The starting design was an 85-residue minibinder that laid two helices against a DUF1071 domain-containing protein from Paenibacillus. The binding changes described here, like the structures, were computed rather than measured.

Target: MDSVFKHLSTVDVGAFIEQKHDSLNYVPWVHAYSELRRQYPDSTYEVVRFPDERGNFVLPYLRTEVGYFVEMAVTVKGDRRSSLLPVMDEFGGTLFEPTAMDINTSIQRCLVKAIALHGLGLYVYAGEESPMMFPDGNHGETKGDPEEFPIPIFKDLRAEQGSKGAYYLMDIQIGEEIIEVAVVGELMELMDEIGLNQGDPCEVFYEERAGKFVATNIRKAS

Starting design: SEELQELADAEQVFQNALSAIAAAVQEVPDSEEAKRILREALALQHRNDYGDSKSSAEEIRRMAQRMEDVRRRVLRRRAEEEGLL

The binder's first helix ran from the target's F5, L117 and L122 across the strand residues R81 to L84 and on toward F50. Its second helix covered the target's T64 to V66 and F69, and reached K113 and Y125. Each candidate carried one or two swaps in the binder and was compared with the parent, the best design up to that point.

The first candidate was Q15W. Q15 rested against the target's S83 and hydrogen-bonded to the backbone of L84. The swap was predicted to make the binder far looser than the parent. No reliable pose emerged, perhaps because the bulky indole could neither fit beside the strand nor reproduce the glutamine's bond.

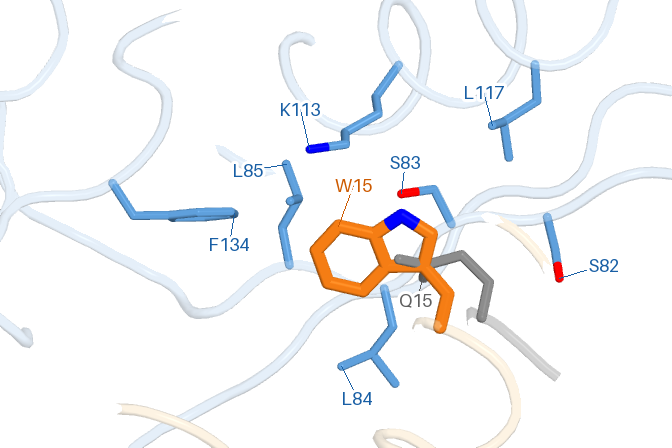
Q15W near target S83, L84 and K113, with the old side chain in gray, the new one in orange and target residues in blue. The close-ups each come from a single predicted structure, whose polar contacts are dashed; the text counts only contacts that most of the models share.

L7V came with R39D. L7 touched the target's A126, and R39 lay against V66. Carrying both, the binder was impaired in predicted binding. D39 still touched target V66, but V7 had no lasting contact, and the salt bridge from binder E11 to target K113 disappeared, as did the packing of binder L38 on target F69. Either shorter side chain may have loosened the fit.

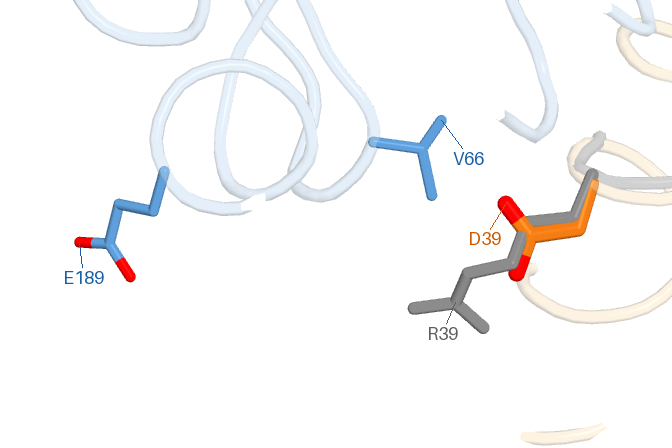
R39D with target V66 and E189.

K35R changed a lysine that lay against the target's E65 and formed a salt bridge with it. The modelled result was poorer binding. Arginine kept both interactions, so the contacts did not explain the decline.

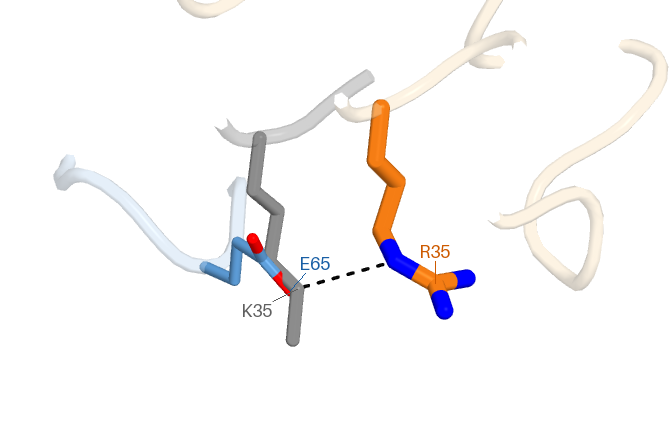
K35R with target E65.

Q12L replaced a glutamine that leaned on the target's R81 and hydrogen-bonded to S82, including its backbone. Versus the parent, this variant was predicted to be the weaker binder. Leucine touched target R81 and L117, but the pose moved and binder D9 lost its salt bridge to R81. Nonpolar contact apparently could not make up for the missing hydrogen bonds.

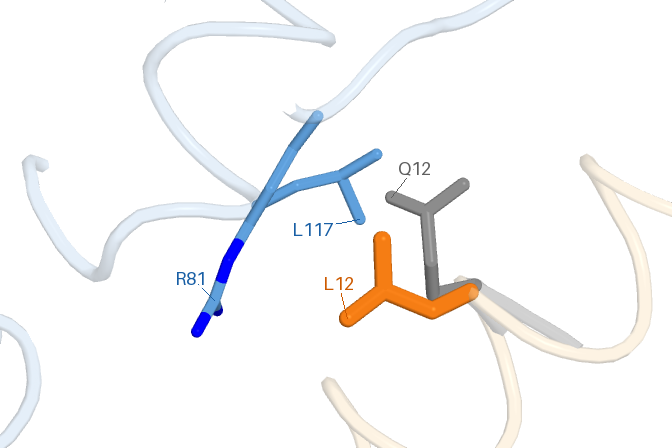
Q12L with target R81 and L117, the old binder laid onto the new pose.

A8V and Q12V were tried together. A8 sat against the target's F5 and L117, while Q12 held R81 and S82. The computed outcome was a binder much looser than the parent, with no dependable pose. Valine cannot make the glutamine's hydrogen bonds, is a poorer helix former and may have crowded position 8, but the two swaps' effects could not be separated.

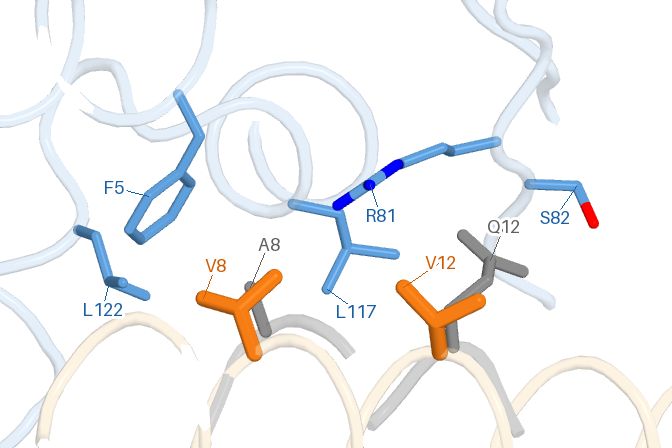
A8V and Q12V with target F5, R81, S82 and L117.

Q15R returned to the glutamine bonded to the backbone of the target's L84. The variant was expected to bind far less avidly than the parent. As with tryptophan, the model found no convincing pose. Both replacements are larger than glutamine, suggesting limited room, and a positive charge near target K113 may have added to the cost.

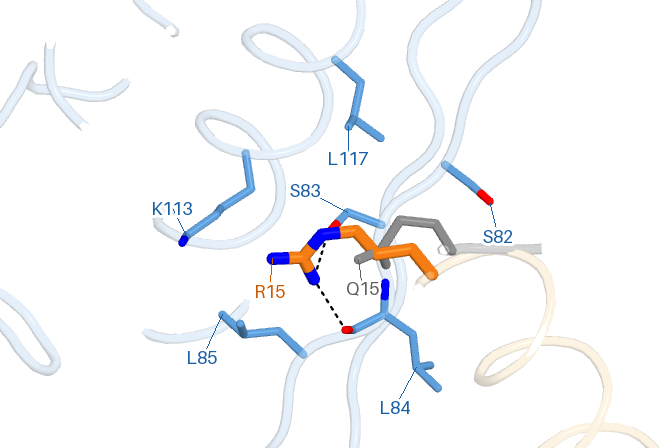
Q15R with target S83, L84 and K113.

S19Y was paired with G51L. S19 hydrogen-bonded to the target's E71, and G51 sat in a binder loop without stable target contact. The pair was predicted to loosen binding greatly, and the binder's placement became uncertain. Tyrosine may have been too large for the serine's site, or the loop may have needed glycine's flexibility.

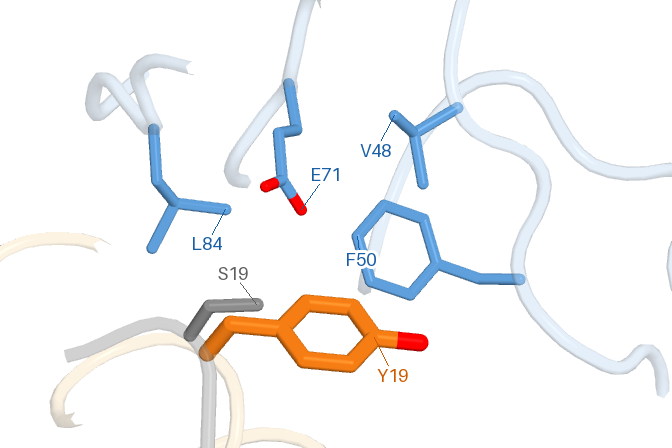
S19Y with target F50, E71 and L84.

E11K came with A23R. E11 formed a salt bridge with the target's K113 and touched L117, whereas A23 had no consistent partner. With these swaps, predicted binding was greatly improved, and the candidate became the parent. The pose shifted, and K11 kept its contact with target L117 but not the bridge. R23 lay against target F50 and formed a salt bridge with E71. Arginine suits an aromatic ring beside an acid, so this was a plausible source of the gain, though neither swap was tested alone.

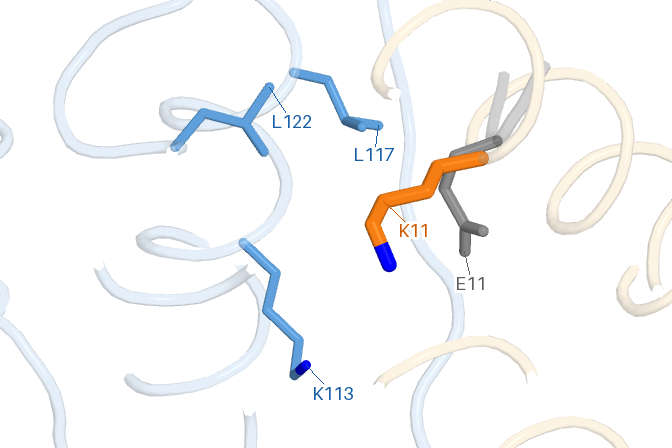
E11K with target K113, L117 and L122.

D30G changed a loop aspartate that had been near the target's E65 at the start but had no persistent contact in the new parent. The model indicated improved binding, and the swap was carried forward. The G30 backbone hydrogen-bonded to target E65, and binder Q26 gained a bond to the backbone of target R63, although binder V25 left target T64. Removing a negative charge and freeing the backbone probably let the loop approach the acidic side chain.

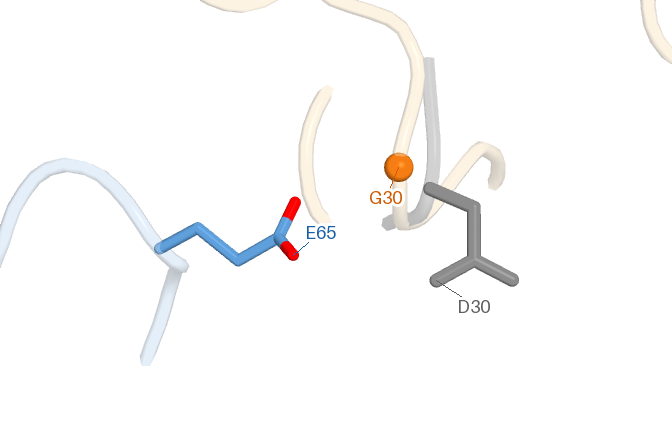
D30G with target E65.

Y50T replaced a tyrosine that by now only grazed the target's G127, E208, A210 and G211. The variant was predicted to be about as good a binder as the parent, which stayed in place. T50 made no lasting contact, and binder D49 lost a salt bridge to target K113. The ring seemed to contribute little in this pose.

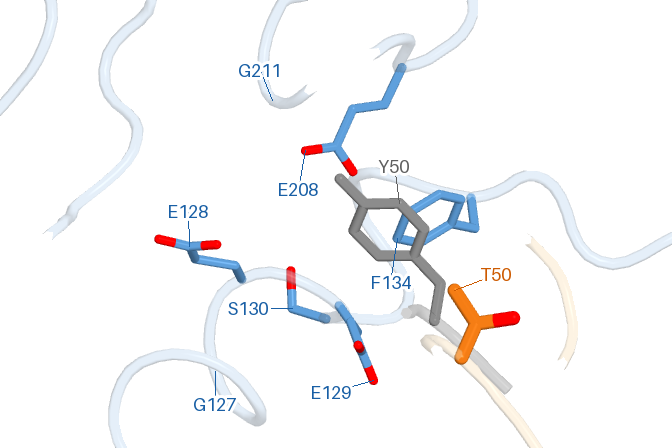
Y50T with target G127, E208 and G211.

Q12W was combined with K35E. Q12 still held the target's R81 and S82, and K35 lay on E65 and V66. The computed outcome was a looser binder than the parent. W12 touched target R81, S82 and L117 without the hydrogen bonds, E35 put a negative charge beside target E65, and binder S19 lost its bond to target E71. Lost bonds and charge repulsion could each have contributed.

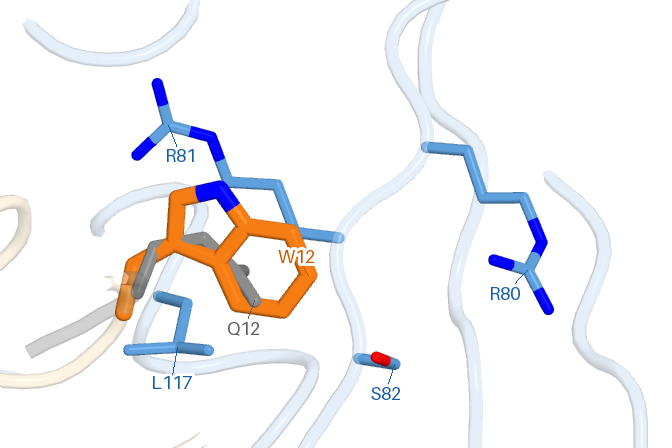
Q12W with target R81, S82 and L117.

Q15E came with D52E. Q15 hydrogen-bonded to the target's S83 and the L84 backbone, while D52 had no regular partner. The variant was expected to bind about as well as the parent and was not kept. E15 preserved both bonds and also touched target S82, and E52 stayed free. Unlike tryptophan and arginine, glutamate closely matches glutamine's shape, which probably explained the tolerance.

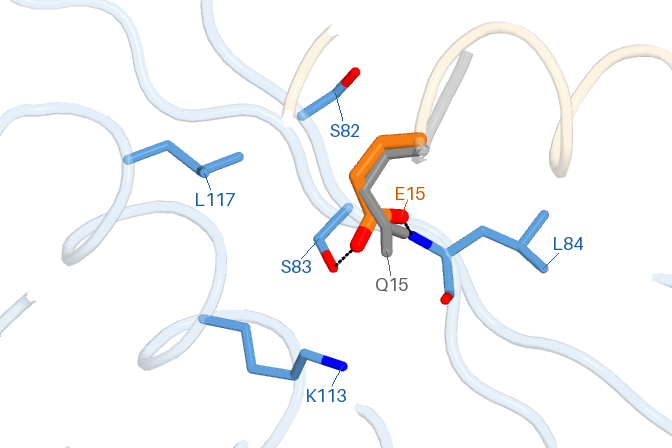
Q15E with target S82, S83 and L84.

A8I was paired with H46E. A8 touched the target's F5, and H46 just brushed E208. Together they were predicted to make the binder looser than the parent. I8 reached target F5, L117 and L122, while E46 remained at the fringe of E208. Isoleucine may have been too bulky despite its extra contacts, or the new acid may have been unwelcome near another.

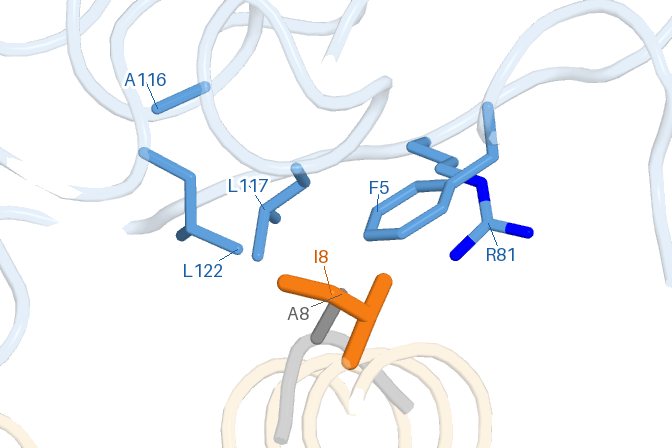
A8I with target F5, L117 and L122.

E2K reversed the charge of a residue touching the target's M1. Predicted binding was essentially unchanged, so the parent stood. K2 had no stable contact, suggesting that this meeting of chain ends mattered little.

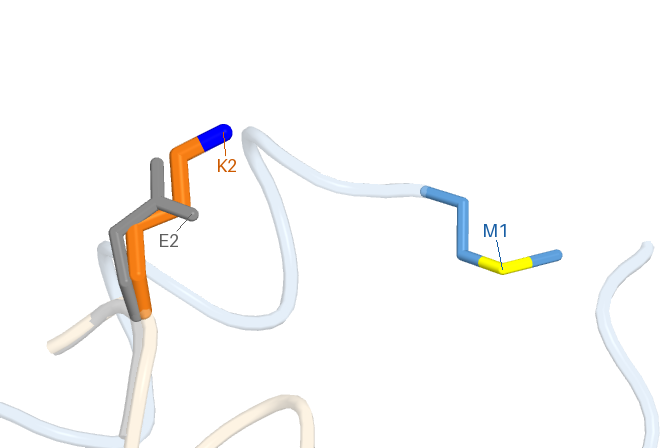
E2K with target M1.

Q5R changed a glutamine resting on the target's F5. In the model, binding was about the same, and the swap was not adopted. R5 kept that contact but came near the positive charge of target R81. Any repulsion was apparently mild or offset by the packing.

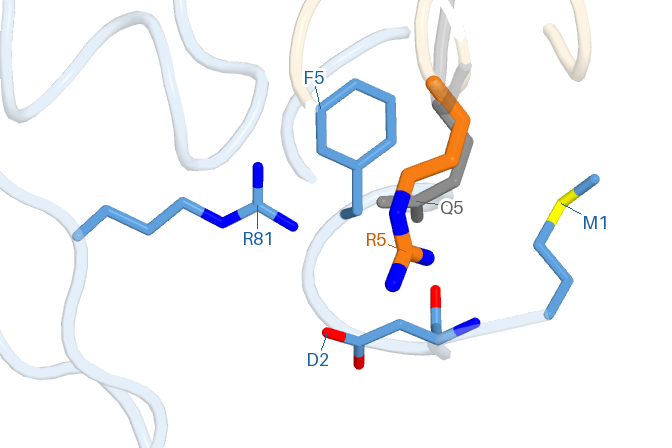
Q5R with target F5 and R81.

H46Y replaced the histidine that hardly reached the target's E208. This variant was predicted to be the stronger binder and became the parent. Y46 nestled against target M88, G92, R209 and A210 and hydrogen-bonded to the A210 backbone. Binder Q15 also gained contact with target S82, and binder Y50 with target A210. Tyrosine's ring and hydroxyl probably engaged a patch that neither histidine nor glutamate had reached.

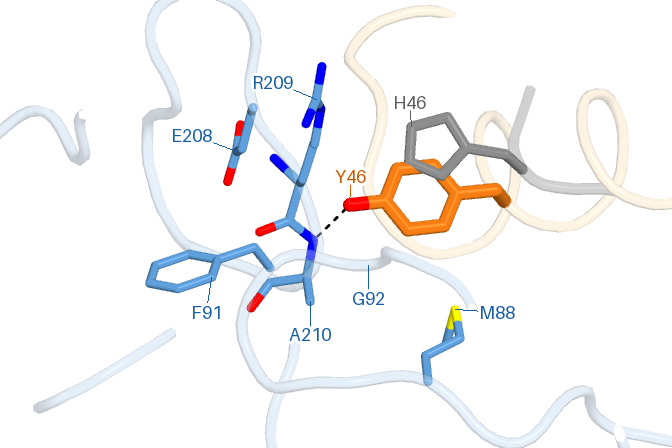
H46Y with target M88, G92, R209 and A210.

N16R changed an asparagine that only skimmed the target's S82. The computed outcome was on par with the parent, which was retained. R16 made only glancing contact with target R80, and binder Q12 lost one of its bonds to target S82. Position 16 appeared to be peripheral.

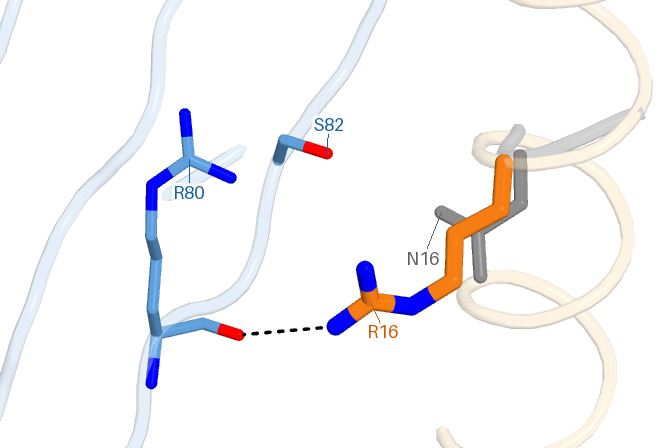
N16R with target R80 and S82.

G30Y came with Q45Y. The G30 backbone bonded to the target's E65, and Q45 bonded to the backbone of L84. The variant was expected to bind much less avidly than the parent. Y30 had no lasting contact, and Y45 traded its hydrogen bond for packing on target L85 and P86. Binder Q26 and Q12 also lost bonds, to target R63 and S82 respectively. New packing apparently could not replace these polar links, though neither swap could be singled out.

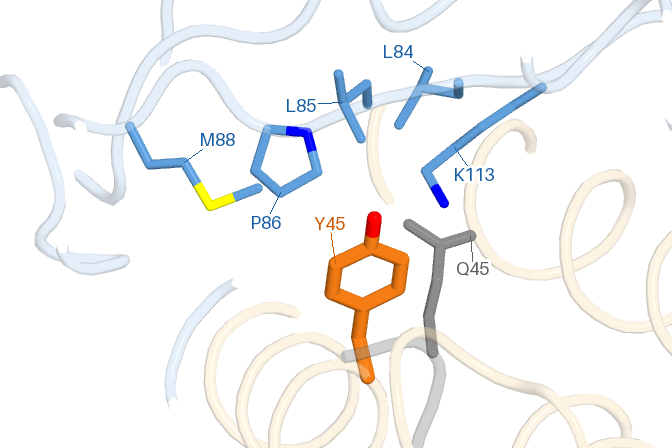
Q45Y with target L84, L85 and P86.

The best design overall was the H46Y candidate, which also carried E11K, A23R and D30G. It had a confidently modelled interface and was predicted to bind far better than the start.

Final design: SEELQELADAKQVFQNALSAIARAVQEVPGSEEAKRILREALALQYRNDYGDSKSSAEEIRRMAQRMEDVRRRVLRRRAEEEGLL

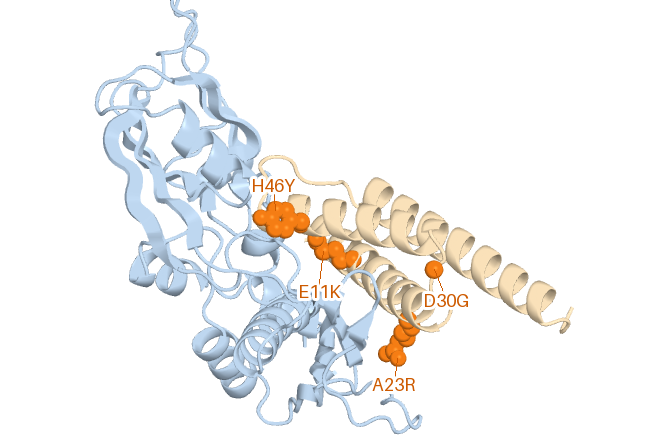
The whole final complex, with the target in pale blue, the binder in pale orange and side chains that differ from the start as orange spheres.

For this target, the predictions favored polar side chains along the strand from R81 to L84: glutamine at binder position 12, glutamine or glutamate at 15 and, on less direct evidence, glutamine at 45. Around that core they favored arginine at 23 against target F50 and E71 (tested only with lysine at 11), glycine at 30 and lysine at 35 beside target E65, and tyrosine at 46 against target M88 and A210. Binder L4, L18, L38 and L42 supplied hydrophobic packing but were never varied, while positions 2, 5, 16, 50 and 52 tolerated the swaps tried.

The predictions argued against bulk at 15, hydrophobic replacements at 12 and arginine at 35. Evidence from paired swaps also cautioned against enlarging A8 or S19, shortening L7 or R39, and placing an acid at 35 or 46. Added packing was favored where it brought a new polar bond with it, and disfavored where it displaced one.